Researcher: The surface this binder covers is a mostly helical patch on a bacterial glycoside hydrolase family 9 protein, where nonpolar side chains lie among arginines and glutamines. The binder is a 63-residue minibinder.

The target sequence is: SSARRLAMNDSDSAWGSNAGVLNRAMMLLQGYRLTQQRQFLDAAQSQLDYILGRNPLGLSFVTGIGKRTPMHIHHRPSEADGIEAPVPGWLVGGPQPGQQDAKECKVPYPSKRPALSYLDNFCSYSTNEVAINWNAPLVYVSAAIEASTR

The starting binder is: VKRVKMSREELKIILIQLLALFRSKYGKDSKMIKEVEEALKKADKESEEAIARQIERIIAKLL

The two are predicted to dock like this:
Amino acid sequence: SSARRLAMNDSDSAWGSNAGVLNRAMMLLQGYRLTQQRQFLDAAQSQLDYILGRNPLGLSFVTGIGKRTPMHIHHRPSEADGIEAPVPGWLVGGPQPGQQDAKECKVPYPSKRPALSYLDNFCSYSTNEVAINWNAPLVYVSAAIEASTR
Amino acid sequence: VKRVKMSREELKIILIQLLALFRSKYGKDSKMIKEVEEALKKADKESEEAIARQIERIIAKLL
């Protein structure tokens, strides 16, 4: 069903929007644990479904998991030369409406609509970067939902 | 035979996690943040059941 997930006015919290989706799912799973009410589990599942492709882009935001996945993730230049196909299992930052890297990219974003403001390109540090602290909630939510739906 | 009960320490950890989530989504003076902060202030005084009920009400707002 529909999620009440809307970006708030705070532009500083918009970076890494996918981690925010999963952090919400983590709290919903605690609600399920406390109450045993299915609506909390279903809402958490809806957040994971969004991450894995049930979104306006039709794209899984996790490398190597799903039908269409990020192929050109952003690595910091001083850390890695991320030209090769990405290692599976990494969550990208996700759609972000500011598009502050658009000039550097020379490749247009597909839309200025917030839910579609994502660019699978190495140049897009605002939407296609990966980070270890974004992956932790992905692992937890995936495992907890799997354990709860057997 | 009963549902898993959560310890006071575990319930406080959930409140800390909620606080972190709300601080990432809302402004510093939001009602949501203040509600969690008040729950944390009372967490050592309230029964575990009362804390759990308050957490349930807060999490339900995420539905």

How do they meet?

Modeller: The binder's helices 1 and 3, with adjoining loops, lie mainly against the target's stretch from Asn23 to Phe40. Every structure here, and the direction of every change in binding, comes from computation and has no measurement to confirm it. Each design is compared with the parent sequence, meaning the best one so far.

Researcher: What does I14G/L62Y do?

Modeller: Predicted binding is far weaker. In the parent sequence, Ile14 in helix 1 rests on target Gln30, while Leu62 in helix 3 meets target Arg24, Met27 and Leu28. The variant cannot be placed reliably. Glycine may loosen the helix and tyrosine may be too bulky, but their effects cannot be separated.

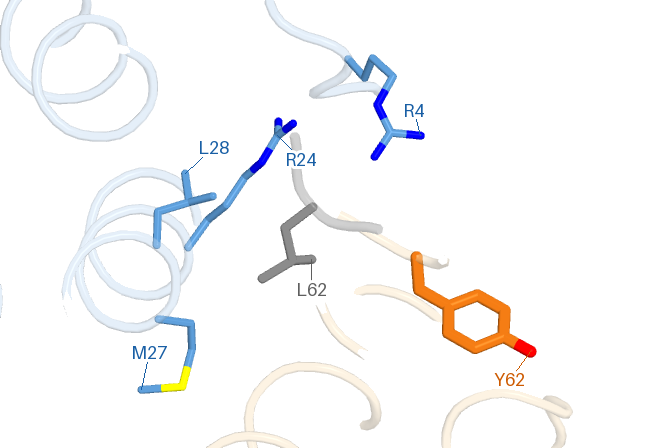
L62Y is overlaid on the parent pose near target Arg24, Met27 and Leu28, with the old side chain gray, the new one orange and target residues blue. Dashes in these pictures mark polar contacts in a single prediction; only those that persist from model to model count as bonds in the text.

Researcher: And L18T/K61L?

Modeller: This pair is computed to be unfavorable. Binder Leu18 in helix 1 lies against target Met27, which the shorter, more polar threonine hardly reaches. Position 61 in helix 3 has no lasting contact either way. The binder shifts, and its Ile14, Gln17 and Lys25 lose contacts too, so Leu18 may help seat helix 1.

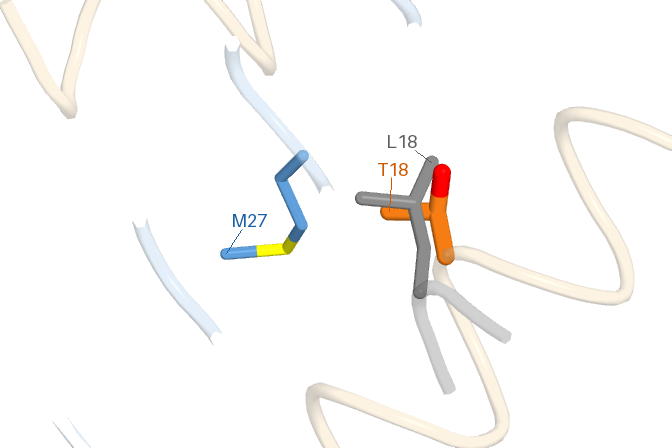
L18T is shown beside target Met27.

Researcher: What about L63I, at the binder's C-terminus?

Modeller: Predicted binding is about the same, so leucine stays. Isoleucine keeps target Gln39 and Phe40 and trades Leu28 for Ala43, while binder Leu62 stops packing against target Arg24. This end seems to accept either nonpolar shape.

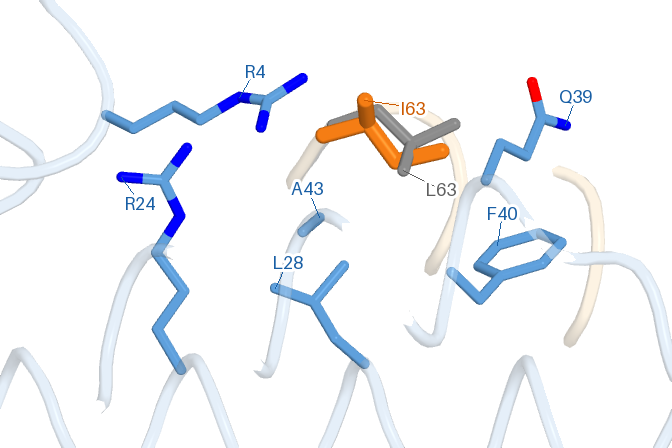
L63I appears with target Leu28, Gln39, Phe40 and Ala43.

Researcher: How does I55Y/L63D fare?

Modeller: The modelled interface deteriorates sharply. Binder Ile55 in helix 3 normally touches target Leu34, and binder Leu63 covers target Leu28 and Phe40, but this design has no dependable arrangement. A large ring may crowd the first site, and aspartate would bring charge to the greasy second one.

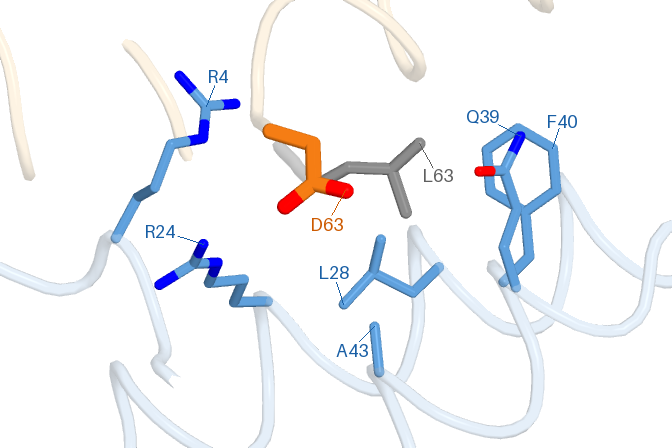
L63D is overlaid on the parent pose near target Leu28, Gln39 and Phe40.

Researcher: What happens with E10W/K61Y?

Modeller: It is computed to be strongly unfavorable, and the binder's placement becomes uncertain. Glu10 in binder helix 1 forms a salt bridge with target Arg33, which tryptophan cannot replace. That loss is a plausible cause, although tyrosine at the previously noncontacting position 61 could contribute.

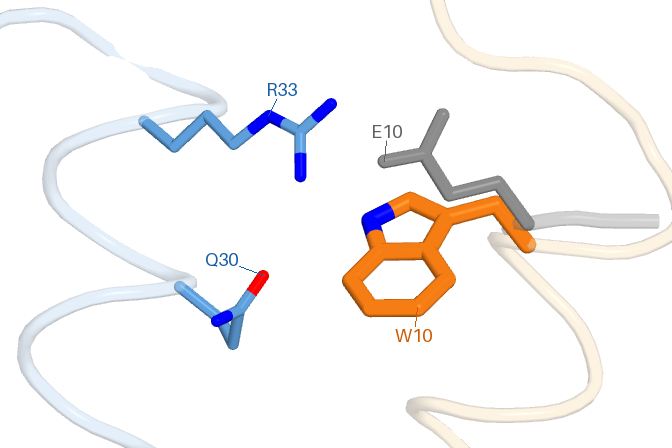
E10W is shown with target Gln30 and Arg33.

Researcher: And E56R/I59K, both in helix 3?

Modeller: Predicted binding is much weaker, with no trustworthy pose. Binder Glu56 lies on target Thr35, while binder Ile59 nestles among target Met27, Leu28, Gln30, Gly31 and Phe40. Burying lysine in that largely nonpolar hollow probably costs a great deal, since its charge must give up water. The charge reversal at 56 may add to it.

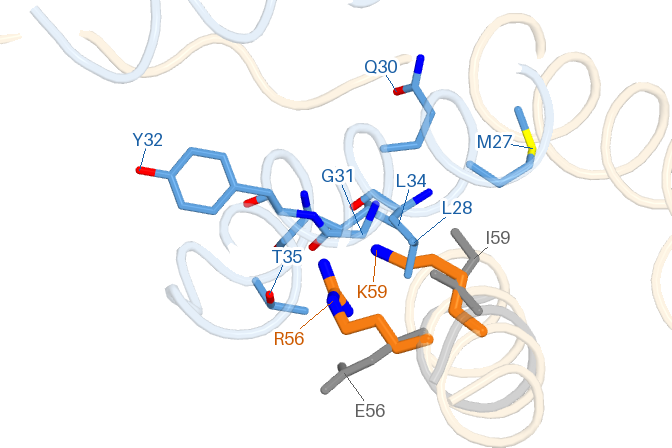
E56R/I59K is overlaid on the parent pose near target Met27, Leu28, Gly31 and Thr35.

Researcher: What comes of L21F/K25S, in helix 1?

Modeller: The modelled interface improves, and this becomes the parent sequence. Binder Leu21 meets only target Asn23, whereas phenylalanine also reaches Arg24 and Met27. Serine at 25 gives up lysine's contact with target Met8 and just grazes Ser13. Elsewhere, binder Gln17 gains a hydrogen bond to target Gln30, and binder Val4 and Ala52 pick up target Gln36 and Leu34, respectively. The ring's broader coverage is a likely reason, though neither substitution appears alone here.

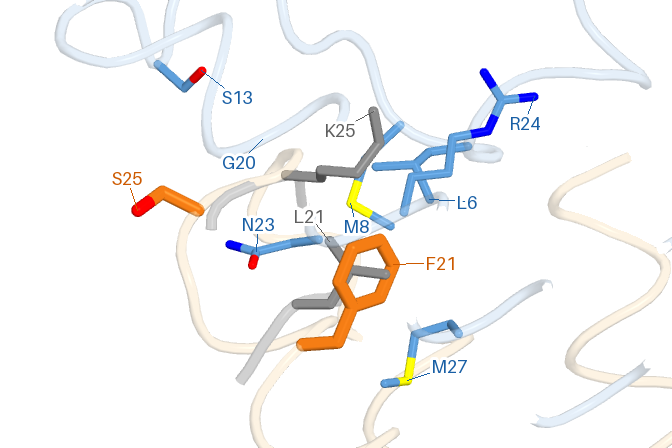
L21F/K25S appears with target Met8, Ser13, Asn23, Arg24 and Met27.

Researcher: How about Y26R/E56D?

Modeller: Predicted binding is weaker. Tyr26 in binder helix 1 now leans on target Leu6, while arginine only brushes Ala14. Aspartate at 56 keeps target Thr35 but lacks glutamate's hydrogen bond to Gln37. Either loss might matter, even though binder Leu62 regains its packing against target Arg24.

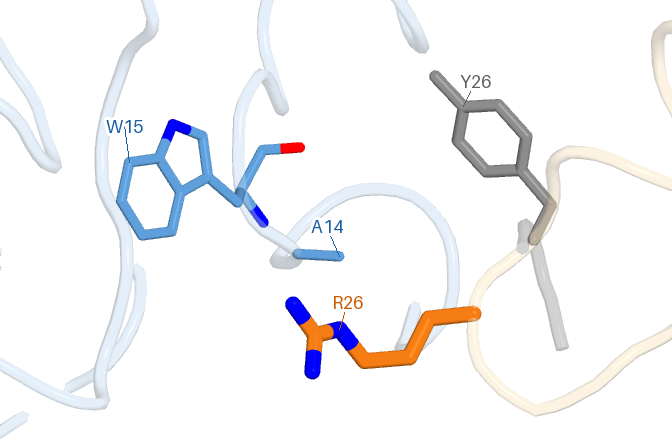
Y26R is shown near target Ala14 and Trp15, with the old binder overlaid on the new pose.

Researcher: And M32L?

Modeller: The modelled interface is essentially unchanged, and the substitution is not kept. Position 32 is in binder helix 2, where neither side chain consistently reaches the target.

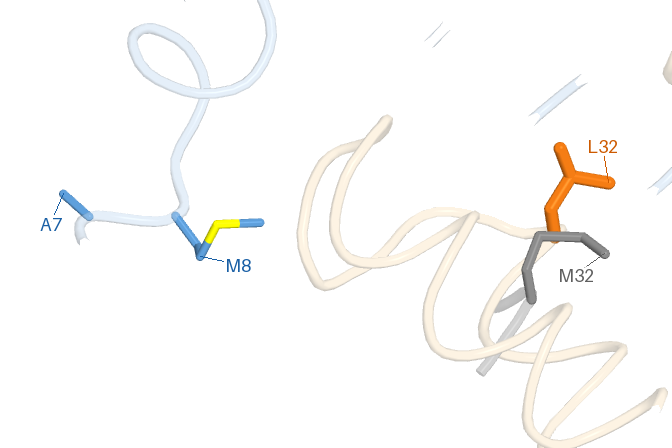
M32L is shown with target Ala7 and Met8.

Researcher: What does L11M/I55L do?

Modeller: It is computed to be roughly neutral, so the parent sequence stands. Leu11 in binder helix 1 skims target Leu34, and methionine makes no regular contact. Leucine at 55 meets target Leu34 as isoleucine does, suggesting that either aliphatic shape serves. The binder loses its Gln17 hydrogen bond and Ala52 contact, while its Leu62 settles against target Arg24.

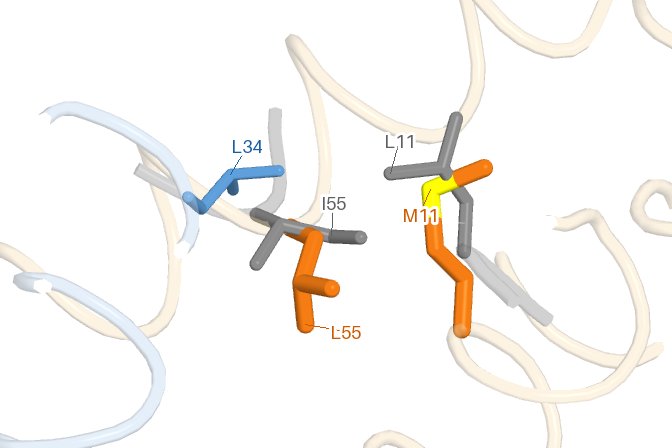
L11M/I55L appears beside target Leu34.

Researcher: What about M6D/L62F?

Modeller: The modelled interface deteriorates greatly. Met6, in the binder's opening loop, lies across target Arg33 and Leu34. Aspartate swaps that for a salt bridge to Arg33, while binder Glu10 loses its own. Phenylalanine at 62 keeps the backbone hydrogen bond to target Arg24 and lies against it, but leaves Met27 and Leu28. Contacts from binder Val4 and Gln17 also go. The new charge pair apparently cannot repay the lost nonpolar coverage.

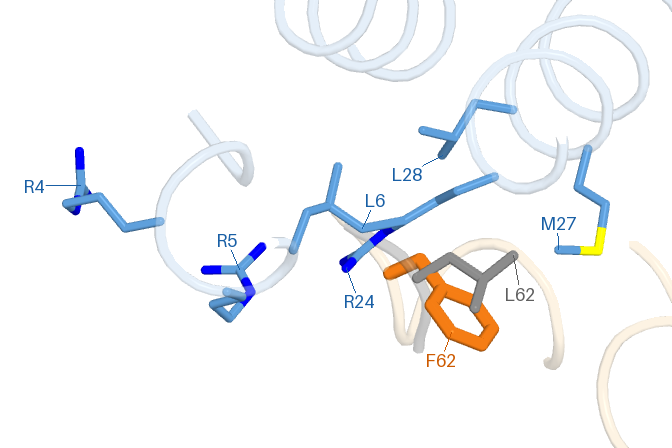
L62F is shown among target Arg24, Met27 and Leu28.

Researcher: And V1N/E56T?

Modeller: Predicted binding is stronger, and both substitutions carry forward. Asparagine at the binder's N-terminus drops valine's contact with target Gln37. Threonine at 56 stays on target Thr35 without the hydrogen bond to Gln37, so that bond seems dispensable. Binder Leu62 regains packing with target Arg24, but binder Val4, Gln17 and Ala52 lose interactions. These contacts do not readily explain the gain.

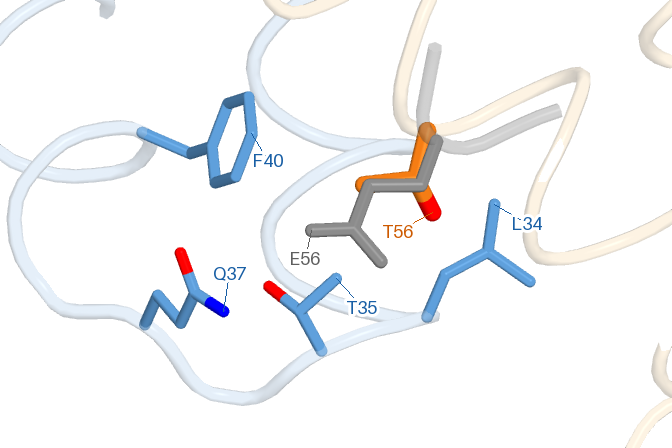
E56T appears with target Leu34, Thr35, Gln37 and Phe40.

Researcher: How does I59T/L62E fare?

Modeller: The pair is computed to be highly unfavorable, leaving no credible placement. Binder Ile59 and Leu62 together cover target Met27 and Leu28. A smaller polar residue and a charged one probably make poor partners for those hydrophobic side chains.

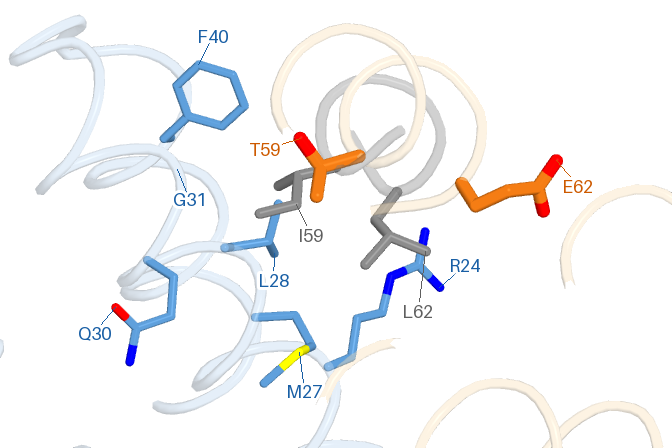
I59T/L62E is overlaid on the parent pose near target Arg24, Met27, Leu28 and Phe40.

Researcher: What happens with R3N?

Modeller: Predicted binding hardly changes, and arginine is retained. Arg3 in the binder's opening loop touches target Thr35, whereas asparagine has no persistent partner. That contact appears to contribute little.

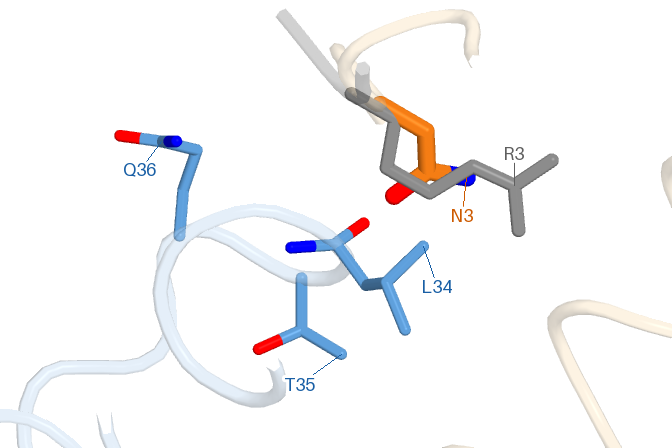
R3N is shown near target Leu34, Thr35 and Gln36.

Researcher: And T56V?

Modeller: This substitution is computed to be favorable and joins the parent sequence. Valine has nearly threonine's shape, with a methyl replacing the hydroxyl. It keeps target Thr35 and adds Leu34, and binder Val4 gains a backbone-to-backbone hydrogen bond with target Arg33. The gain belongs to this one change, plausibly because a nonpolar side chain better suits the target's Leu34.

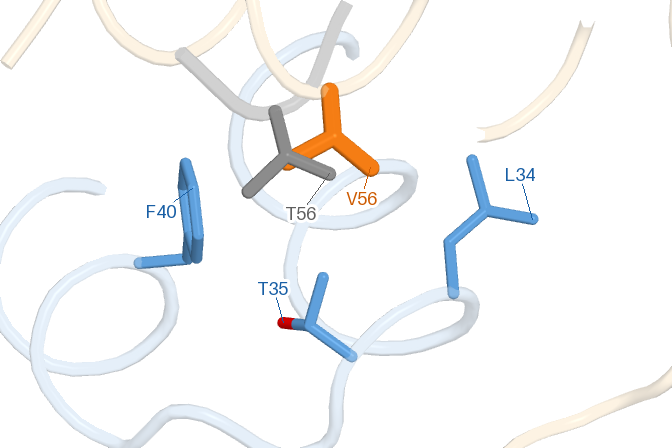
T56V appears with target Leu34, Thr35 and Phe40.

Researcher: What comes of F21L/L62F?

Modeller: Predicted binding is weaker. Leucine at 21 keeps target Asn23 but exchanges Arg24 for Met27. Phenylalanine at 62 gains target Leu6 and a backbone hydrogen bond to Arg24, yet leaves Leu28. The binder shifts, bringing its Phe22 onto target Met27, while its Arg3 loses target Leu34 and its Val4 loses target Arg33. Both designs carrying L62F lose that position's contact with target Leu28, which suggests a poorer fit, though neither isolates it.

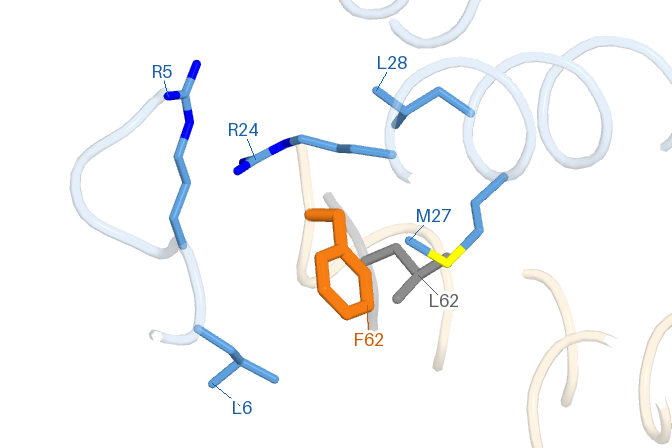
L62F is shown with target Leu6, Arg24, Met27 and Leu28.

Researcher: What does I55K do?

Modeller: The modelled interface deteriorates severely. Binder Ile55 rests on target Leu34, and lysine alone is enough to leave the complex without a convincing pose. Since leucine is tolerated here in one pair and tyrosine features in a strongly unfavorable one, the site probably prefers a medium-sized aliphatic residue.

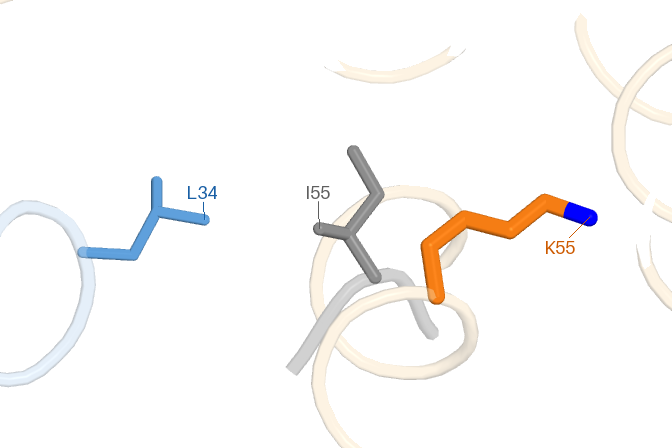
I55K is overlaid on the parent pose beside target Leu34.

Researcher: Which design is best overall?

Modeller: It is the one carrying V1N/L21F/K25S/E56V, with position 56 reached by way of threonine. Its predicted binding is far stronger than that of the starting binder, and its interface is modelled with confidence.

Its sequence is: NKRVKMSREELKIILIQLLAFFRSSYGKDSKMIKEVEEALKKADKESEEAIARQIVRIIAKLL

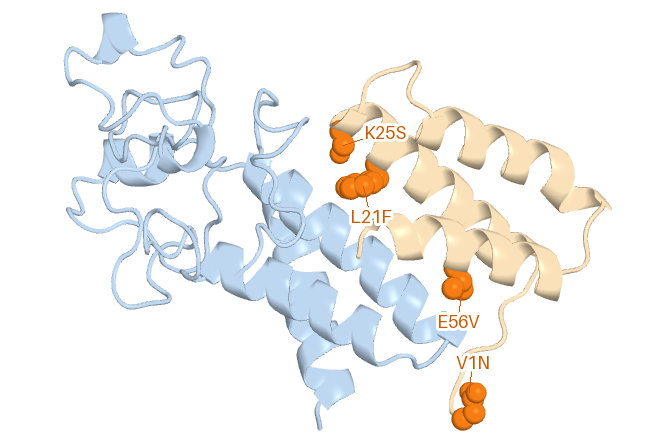
The whole final complex has the target in pale blue and the binder in pale orange, with side chains that differ from the start as orange spheres.

Researcher: So what does this target want from a binder?

Modeller: The predictions favor an aliphatic face on helix 3 and the chain's end. Binder Ile55 and Val56 cover target Leu34, binder Ile59 sits over target Gly31 among Met27, Leu28 and Phe40, and binder Leu62 and Leu63 close around target Leu28. Leucine at 55 and isoleucine at 63 appear acceptable.

On helix 1, they favor Ile14 against target Gln30, Leu18 against target Met27, and Phe21 against target Asn23 and Arg24, with that ring introduced alongside binder Ser25. In the opening loop, nonpolar Met6 covers target Arg33 and Leu34. Binder positions 3 and 32 tolerate the substitutions tried.

The predictions argue against charge on the nonpolar face, most directly lysine at binder position 55. Paired substitutions give less certain warnings against charge at 6, 59, 62 and 63, aromatic rings at 10, 55 and 62, and smaller side chains at 14, 18 and 59.